Researcher: What surface does the binder cover on this LuxR C-terminal-related transcriptional regulator from Vibrio sinus? Here are the sequences.

Target: MSLVNKTKKVRLLVMDEQPLNYHGIKSLLSTFQQIEVIGLVKSGLDACSSYRTYQPDVILIDLQLPGMRGIDVIKTILSRWPNTIFLCHTAIFEEYKIIEAMSAGAKGYILKTSSPSVILEALHSVLKNKRFIDPSVKLNAVTTTSLRQALRPSGLTPREIQILKLISEGFKNKQIADLLTISLKTVQTHRLNLMKKLEAHNAAQLVHWARRIGLH

Starting minibinder: MLSEEEKQKFIEYASSTLRDFKKKLDENPSEDLELDMAIFLYDAAEIMIKLDFSEDQLDEVFDVYDEAMQ

This is the structural model for those sequences.
Amino acid sequence: MSLVNKTKKVRLLVMDEQPLNYHGIKSLLSTFQQIEVIGLVKSGLDACSSYRTYQPDVILIDLQLPGMRGIDVIKTILSRWPNTIFLCHTAIFEEYKIIEAMSAGAKGYILKTSSPSVILEALHSVLKNKRFIDPSVKLNAVTTTSLRQALRPSGLTPREIQILKLISEGFKNKQIADLLTISLKTVQTHRLNLMKKLEAHNAAQLVHWARRIGLH
Amino acid sequence: MLSEEEKQKFIEYASSTLRDFKKKLDENPSEDLELDMAIFLYDAAEIMIKLDFSEDQLDEVFDVYDEAMQ
């Protein structure tokens, strides 16, 4: 008496502060044998530990996640697990945020105002390794004015650039302190400020930044 | 510190890349290619802003994008 075929399911993790959204996703996907909703993460601070626990194939993420910005969650997880599929599901509709998410490595972006059928279409596309943008979005509406305003963080100081370069060349904090004739504590302070300005959360992201901007 | 010469090389790279996107889009319009172009502009702008390029230098690259998307 074995009438049930067992198939490997896609493991979907939801990262969203609001349990109502999680329950809506579970209800939407409840009749689909191919996809299992395996958990809920309500804070960006729990993202990496939850990734290890749940071992997801796909993450459906709200960019307005507390604790750590959703964009930074995407960057952090992809720096460690680059094959992870991120699908954004969020109320944020500004085109520059969509571009920011896709630049961070998201495979898709869905507006919470769209019908549930759009989620199913997006899942179908991203599981085939195709990018998906909510059909209601017009990418030609991206303006340089909105990008300029969105990207105006403070620049790095000359000392921070020096330290970033030395980090990328493999020098340890004590070696940097000796080379620059400053205290170890001062190196650590510059490193923290550098990490804040670049929105970097680990040393690997700092090395990535140095390579991205041509410091060798 | 990035020299003005190094900044100018980056501006030329970014501008040339955006013009290559425009050429490809004129030959074969594609939403996926438009997305790639917008992502590239975002990445280039982030570099220029964080490395303290002047407003005129930003305008040079943004004007290439704006012209291409007209």

Modeller: A largely helical patch, where the target's Ile99, Met102, Leu147 and Leu151 offer nonpolar surface bordered by Arg131, Arg148 and Arg152. The binder's second and third helices lie against it. Below, residues numbered up to 70 are the binder's, and higher ones the target's. All structures and binding effects here are computed, not observed.

Researcher: With the starting design as the reference, how does p.Asp43Val/p.Ile47Phe/p.Leu51Phe change affinity?

Modeller: Predicted affinity holds steady, so the reference stays. Val43 loses aspartate's hydrogen bond to Ser103, suggesting that bond is dispensable. Positions 47 and 51 make no lasting target contact before or after.

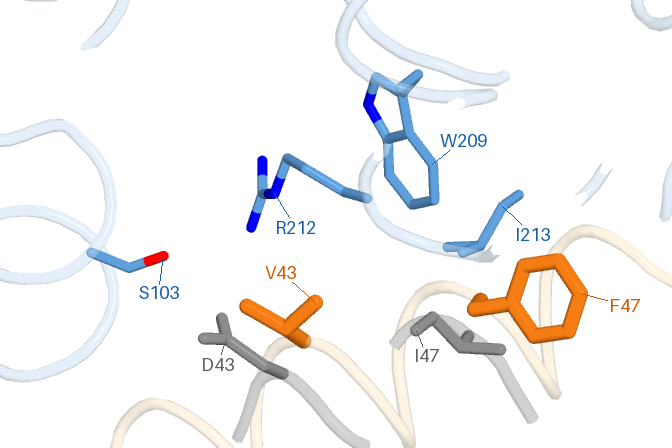
p.Asp43Val/p.Ile47Phe near Ser103, Trp209 and Arg212, with old side chains gray, new ones orange and target residues blue. These views use one predicted model apiece and draw its polar contacts as dashes; the description keeps to bonds found in a majority of the models.

Researcher: How does the p.Leu35Pro/p.Leu41Thr mutant fare?

Modeller: Far worse in prediction, with no reliable placement. Leu35 rests against Met102, Arg131 and Leu139, and Leu41 against Leu147. Proline probably disrupts the second helix, while threonine offers less nonpolar surface.

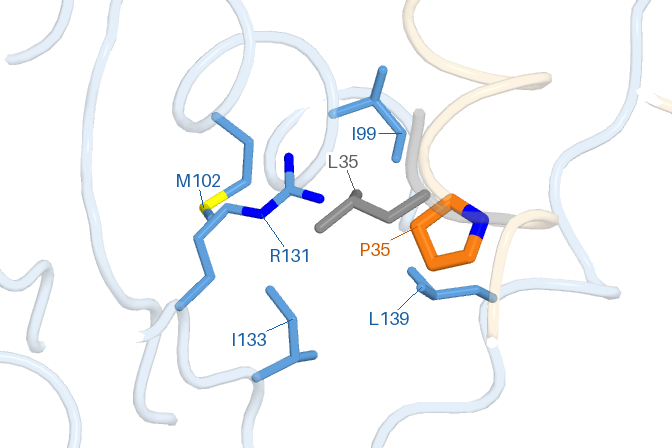
p.Leu35Pro overlaid on the reference pose, near Met102, Arg131 and Leu139.

Researcher: Would p.Met1Gly/p.Asp32Glu/p.Ile39Gln lose grip?

Modeller: Yes, its predicted grip loosens sharply, leaving its position uncertain. Met1 lies off the interface, but Asp32 pairs with Arg131, and Ile39 covers Met102 and Ser103. Longer glutamate might misplace the charge, or polar glutamine might suit Met102 poorly.

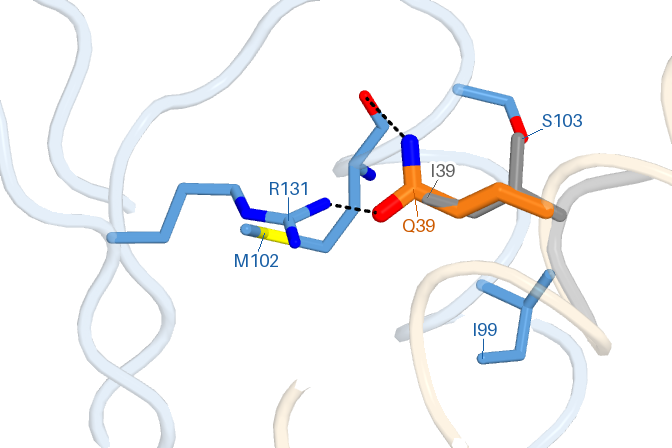
p.Ile39Gln near Ile99, Met102 and Ser103.

Researcher: What's the likely effect of p.Lys50Asn/p.Phe62Leu?

Modeller: No real change is predicted. Leu62 meets Thr144 and Arg148 as phenylalanine does, so a ring seems unnecessary there. Asn50 only grazes Arg212, and the binder shifts, separating Leu35 from Leu139.

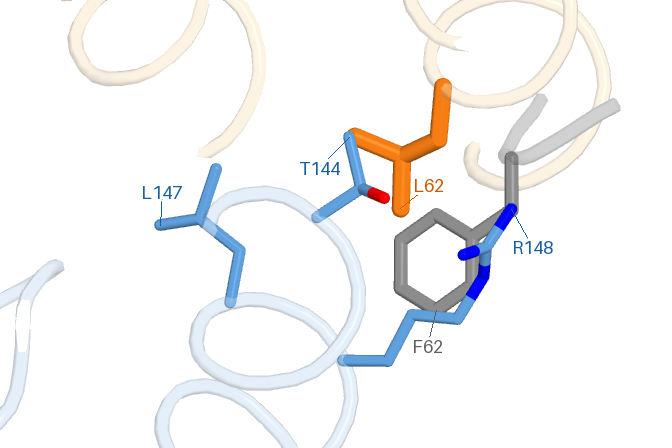
p.Phe62Leu beside Thr144, Leu147 and Arg148.

Researcher: True or false: p.Leu35His/p.Tyr42Trp/p.Ile49Glu would favor binding.

Modeller: False; it is predicted to disfavor binding strongly, with no dependable pose. Tyr42 normally lies across Ile99, Leu147 and Leu151 and hydrogen-bonds to Glu100. Tryptophan may not fit, while the other swaps put polar groups where Leu35 meets Met102 and Ile49 meets Leu151.

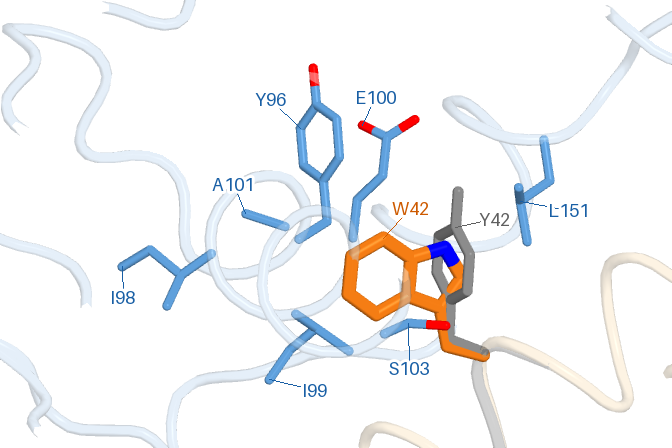
p.Tyr42Trp overlaid on the reference pose, near Ile99, Glu100 and Leu151.

Researcher: Describe the affinity change from p.Leu35Ile/p.Glu55Asn/p.Phe62Met.

Modeller: Predicted affinity stays level. In a shifted pose, Ile35 keeps Arg131 but trades Met102 and Leu139 for Ile133, and Met62 adds Leu147. Asn55 replaces salt bridges to Arg148 and Arg152 with a hydrogen bond to Arg152, so that charge appears optional.

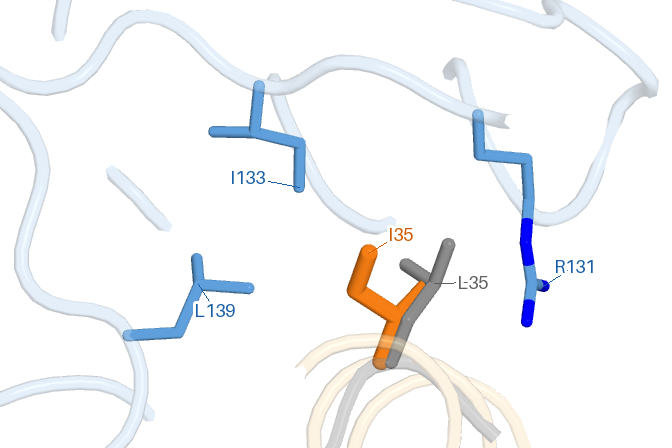
p.Leu35Ile near Arg131, Ile133 and Leu139, with the old binder overlaid on the new pose.

Researcher: How does p.Asp36Thr/p.Asp43Val compare with the reference?

Modeller: It is predicted to fare much worse, and cannot be placed reliably. Val43 was tolerated earlier, so suspicion falls on position 36, where threonine cannot replace aspartate's salt bridge to Arg131.

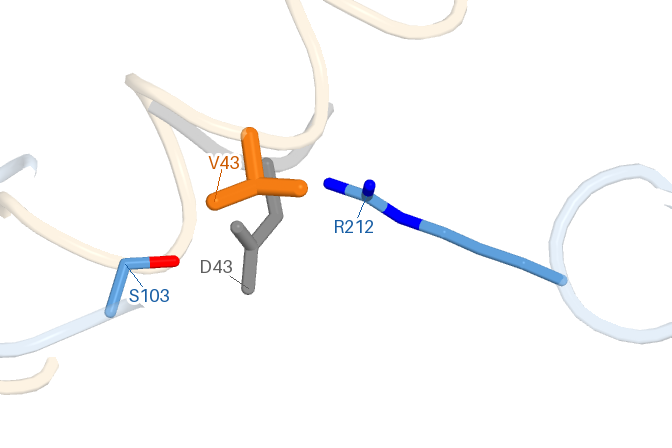
p.Asp43Val overlaid on the reference pose, near Ser103 and Arg212.

Researcher: Would p.Tyr42Leu/p.Phe62Tyr loosen the hold?

Modeller: Yes, greatly, in a prediction that yields no trustworthy pose. Leucine cannot hydrogen-bond to Glu100, and Tyr62 adds a hydroxyl where phenylalanine nestles against Thr144 and Arg148. Either could be responsible.

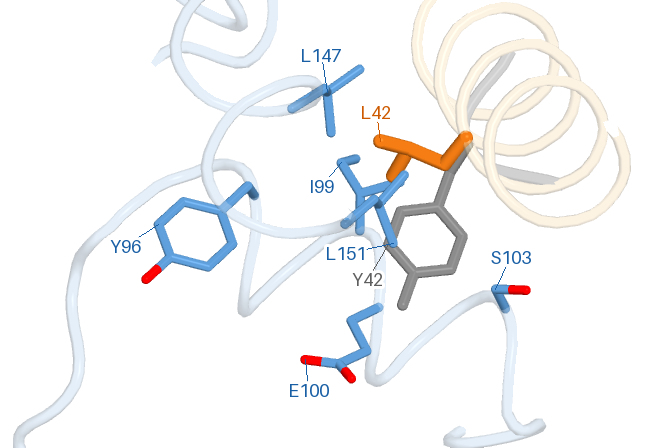
p.Tyr42Leu overlaid on the reference pose, near Ile99, Glu100 and Leu147.

Researcher: What should we expect from p.Glu55Tyr/p.Asp59Trp?

Modeller: A predicted gain in binding, making this mutant the reference. Both third-helix acids give up salt bridges. Tyr55 instead contacts Leu151, Arg152, Arg212 and Ile213 and hydrogen-bonds to Leu151's backbone, while Trp59 lies against Arg148 and Arg152. Aromatic rings can stack on arginine, which may help. The binder also shifts, and Asp52 gains a hydrogen bond to His208.

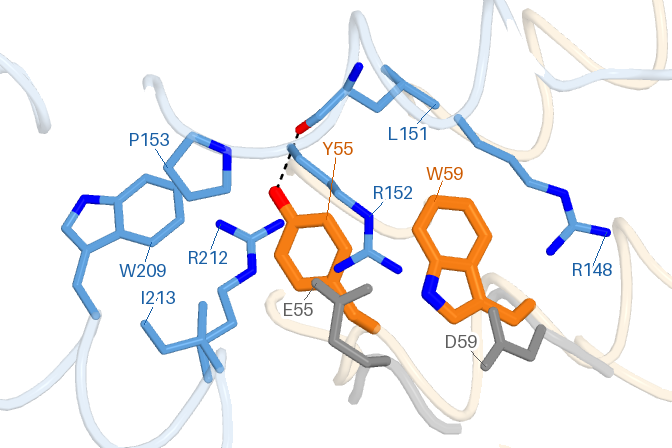
p.Glu55Tyr/p.Asp59Trp near Arg148, Arg152 and Arg212, with the old binder overlaid on the new pose.

Researcher: True or false: p.Ile39Gln/p.Ile49Gln would favor binding.

Modeller: False; predicted binding drops steeply and the placement becomes uncertain. Polar amides replace the isoleucines covering Met102 and Leu151. Both mutants carrying Gln39 do badly, though neither isolates it.

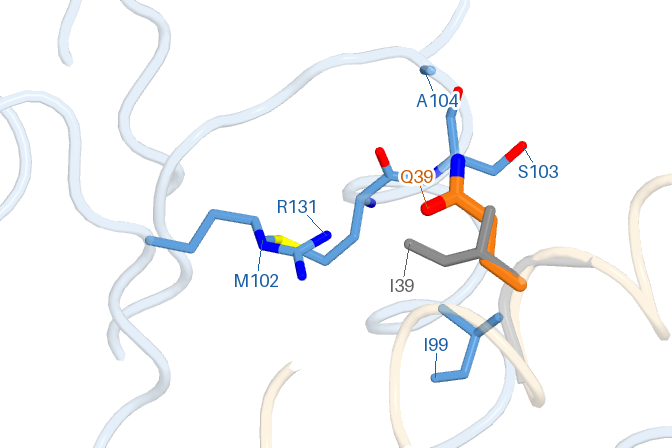
p.Ile39Gln overlaid on the reference pose, near Met102 and Ser103.

Researcher: What happens to affinity with p.Tyr42Leu/p.Tyr55Leu?

Modeller: Predicted affinity falls sharply. Leu42 still touches Ile99 and Glu100 but loses the hydrogen bond. Leu55 makes none of tyrosine's contacts, and Asp52 lets go of His208. Leucine seems a poor substitute for these rings.

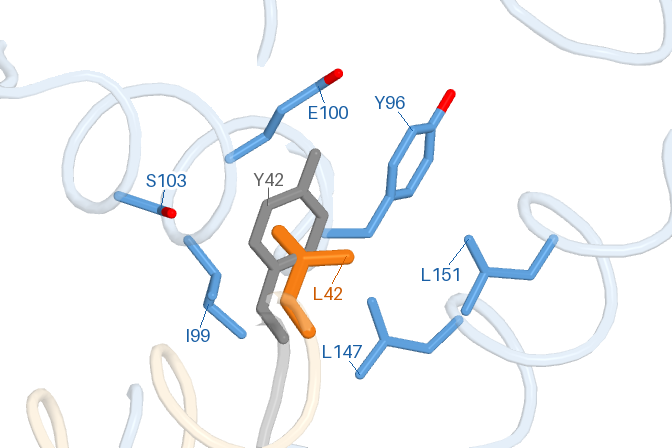
p.Tyr42Leu beside Ile99, Glu100 and Leu151.

Researcher: How does p.Glu31Asp/p.Glu34Arg/p.Glu46Met fare?

Modeller: Better in prediction, and it becomes the reference. None of these second-helix glutamates holds the target steadily. Now Asp31 and Arg34 reach Leu139, Arg34 and the unchanged Met69 touch Asn140, and Met46 meets Leu151. The broader interface plausibly explains the gain.

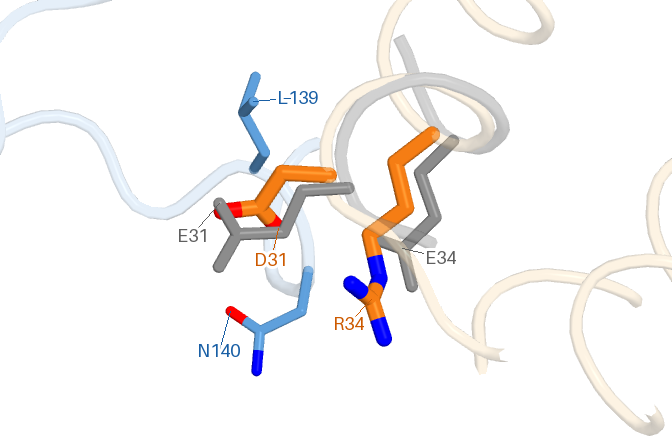
p.Glu31Asp/p.Glu34Arg beside Leu139 and Asn140.

Researcher: Would p.Tyr42Lys/p.Asp66Leu lose grip?

Modeller: Yes, the modelled grip is far looser, with no settled pose. Lysine might pair with Glu100 but brings charge beside Ile99 and Leu147. Leu66 cannot reproduce aspartate's hydrogen bonds to Thr144 or its salt bridge to Arg148.

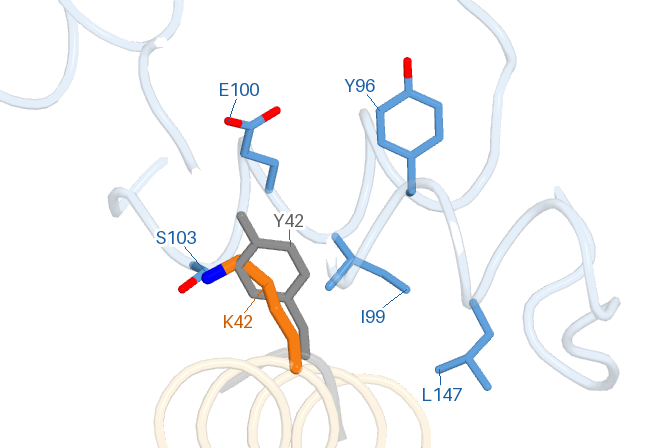
p.Tyr42Lys near Ile99, Glu100 and Leu147.

Researcher: What's the likely effect of p.Tyr55Phe/p.Phe62Met?

Modeller: A predicted gain, so this is the new reference. Phe55 loses the hydrogen bond to Leu151 but keeps Leu151, Pro153, Arg212 and Ile213 as neighbors, and its backbone bonds to Arg212's. Met62 retains Thr144, Leu147 and Arg148 while losing Leu151. These contacts don't clearly explain the improvement.

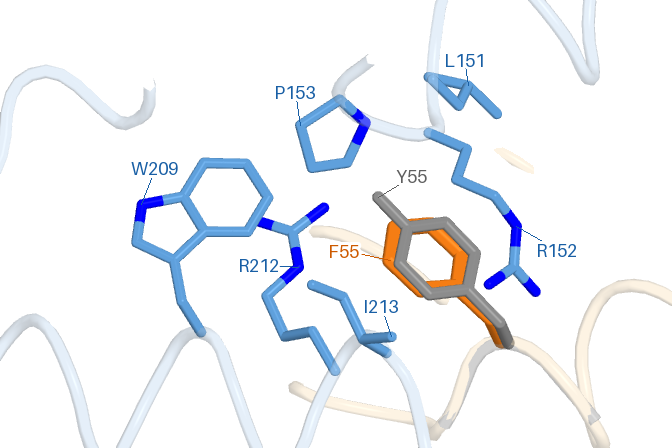
p.Tyr55Phe among Leu151, Pro153, Arg212 and Ile213.

Researcher: True or false: p.Met37Ala/p.Phe55Tyr/p.Met62Phe would favor binding.

Modeller: False; it is predicted to disfavor binding. Position 37 stays off the interface, and the other swaps undo the previous step. Tyr55 and Phe62 regain their links to Leu151, but Asp31 and Arg34 leave Leu139, and Tyr65 loses a hydrogen bond to Val142's backbone. Those distant losses may outweigh the local gains.

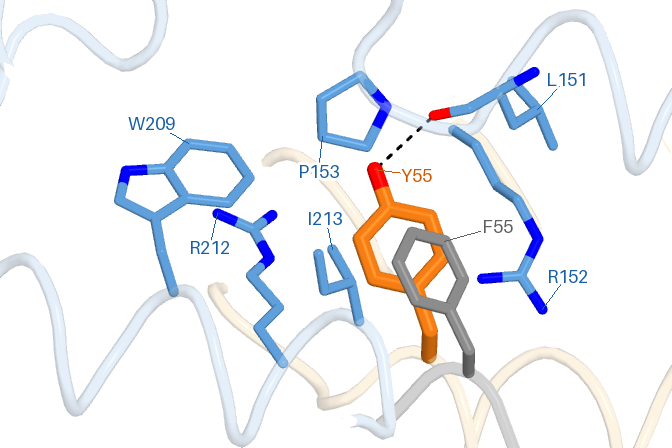
p.Phe55Tyr among Leu151, Arg152 and Arg212.

Researcher: Describe the affinity change from p.Tyr42Ser/p.Met62Ile.

Modeller: Predicted affinity falls steeply, without a credible pose. Serine keeps a hydroxyl but is probably too short to reach Glu100 or cover Ile99. Branched isoleucine may also fit against Thr144 and Leu147 less easily than flexible methionine.

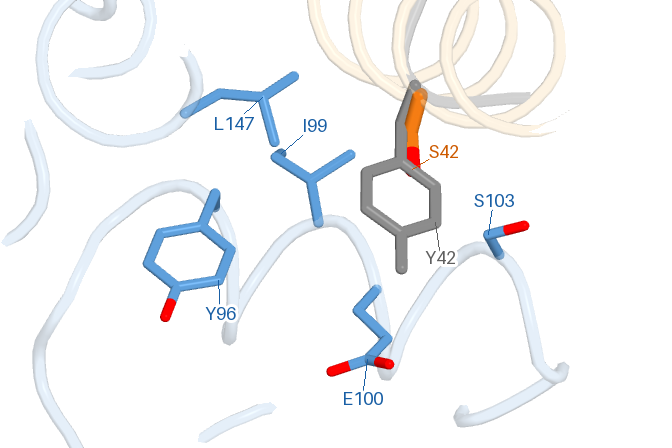
p.Tyr42Ser overlaid on the reference pose, near Ile99, Glu100 and Leu147.

Researcher: How does p.Ile39Leu/p.Ser54Phe fare?

Modeller: Worse in prediction. Leu39 keeps Met102 and Ser103 and adds Ile99, while Phe54, in a loop, presses against Arg211 and Arg212, which serine only brushes. The added contacts leave the loss unexplained.

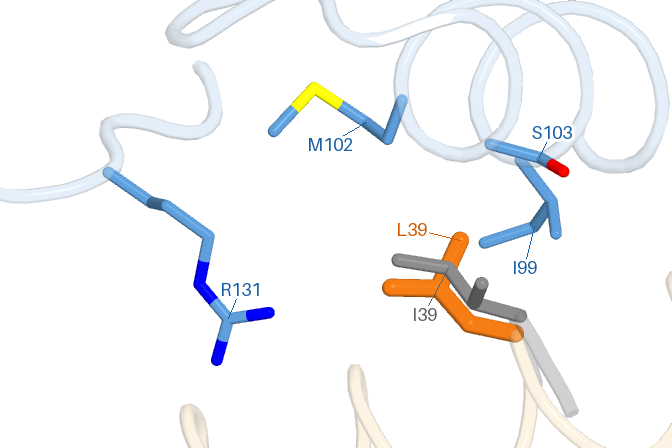
p.Ile39Leu beside Ile99, Met102 and Ser103.

Researcher: Would p.Arg34Glu/p.Met62Phe/p.Met69Ile lose grip?

Modeller: Yes, its predicted grip loosens. Glu34 hydrogen-bonds to Asn140 but leaves Leu139, Ile69 only skims Asn140, and Phe62 keeps methionine's partners. Asp31 and Tyr65 again lose Leu139 and Val142, suggesting that this edge of the interface matters.

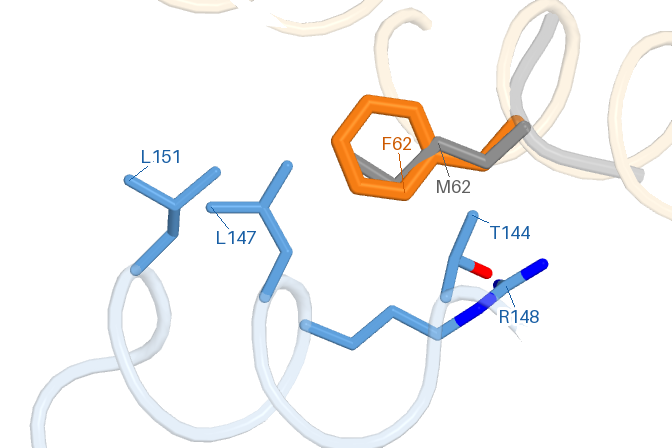
p.Met62Phe beside Thr144, Leu147 and Arg148.

Researcher: Which design comes out best?

Modeller: The one carrying p.Glu31Asp/p.Glu34Arg/p.Glu46Met/p.Glu55Phe/p.Asp59Trp/p.Phe62Met. It is predicted to bind far better than the start, with a confidently modelled interface.

Final minibinder: MLSEEEKQKFIEYASSTLRDFKKKLDENPSDDLRLDMAIFLYDAAMIMIKLDFSFDQLWEVMDVYDEAMQ

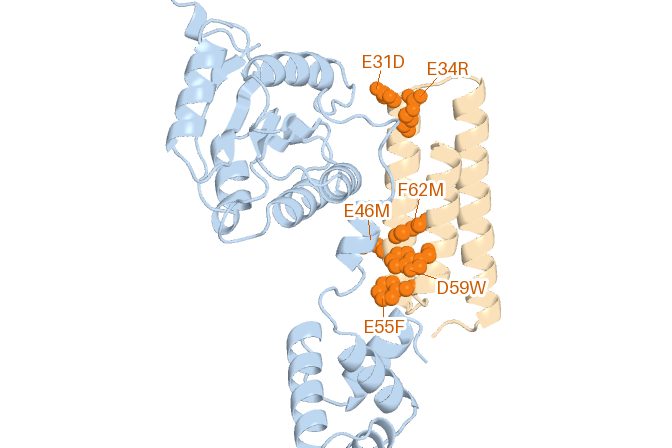
The final complex, with the target pale blue, the binder pale orange and side chains that differ from the start as orange spheres.

Researcher: So what does this target want from a binder?

Modeller: The predictions favor a nonpolar core with polar anchors, although every swap came with others, so individual roles are inferred. On the second helix, keep Tyr42 over Ile99 and bonded to Glu100, leucine or isoleucine at 35, Ile39 against Met102, and Ile49 against Leu151. Asp32 and Asp36 pair with Arg131, while Asp31 and Arg34 extend the interface to Leu139.

On the third helix, they favor an aromatic ring at 55 between Leu151 and Ile213, tryptophan at 59 against Arg148 and Arg152, methionine at 62, and Asp66 bonded to Thr144 and Arg148. Avoid replacing Tyr42, putting proline in the second helix, making the nonpolar positions polar, or removing the acids at 36 and 66.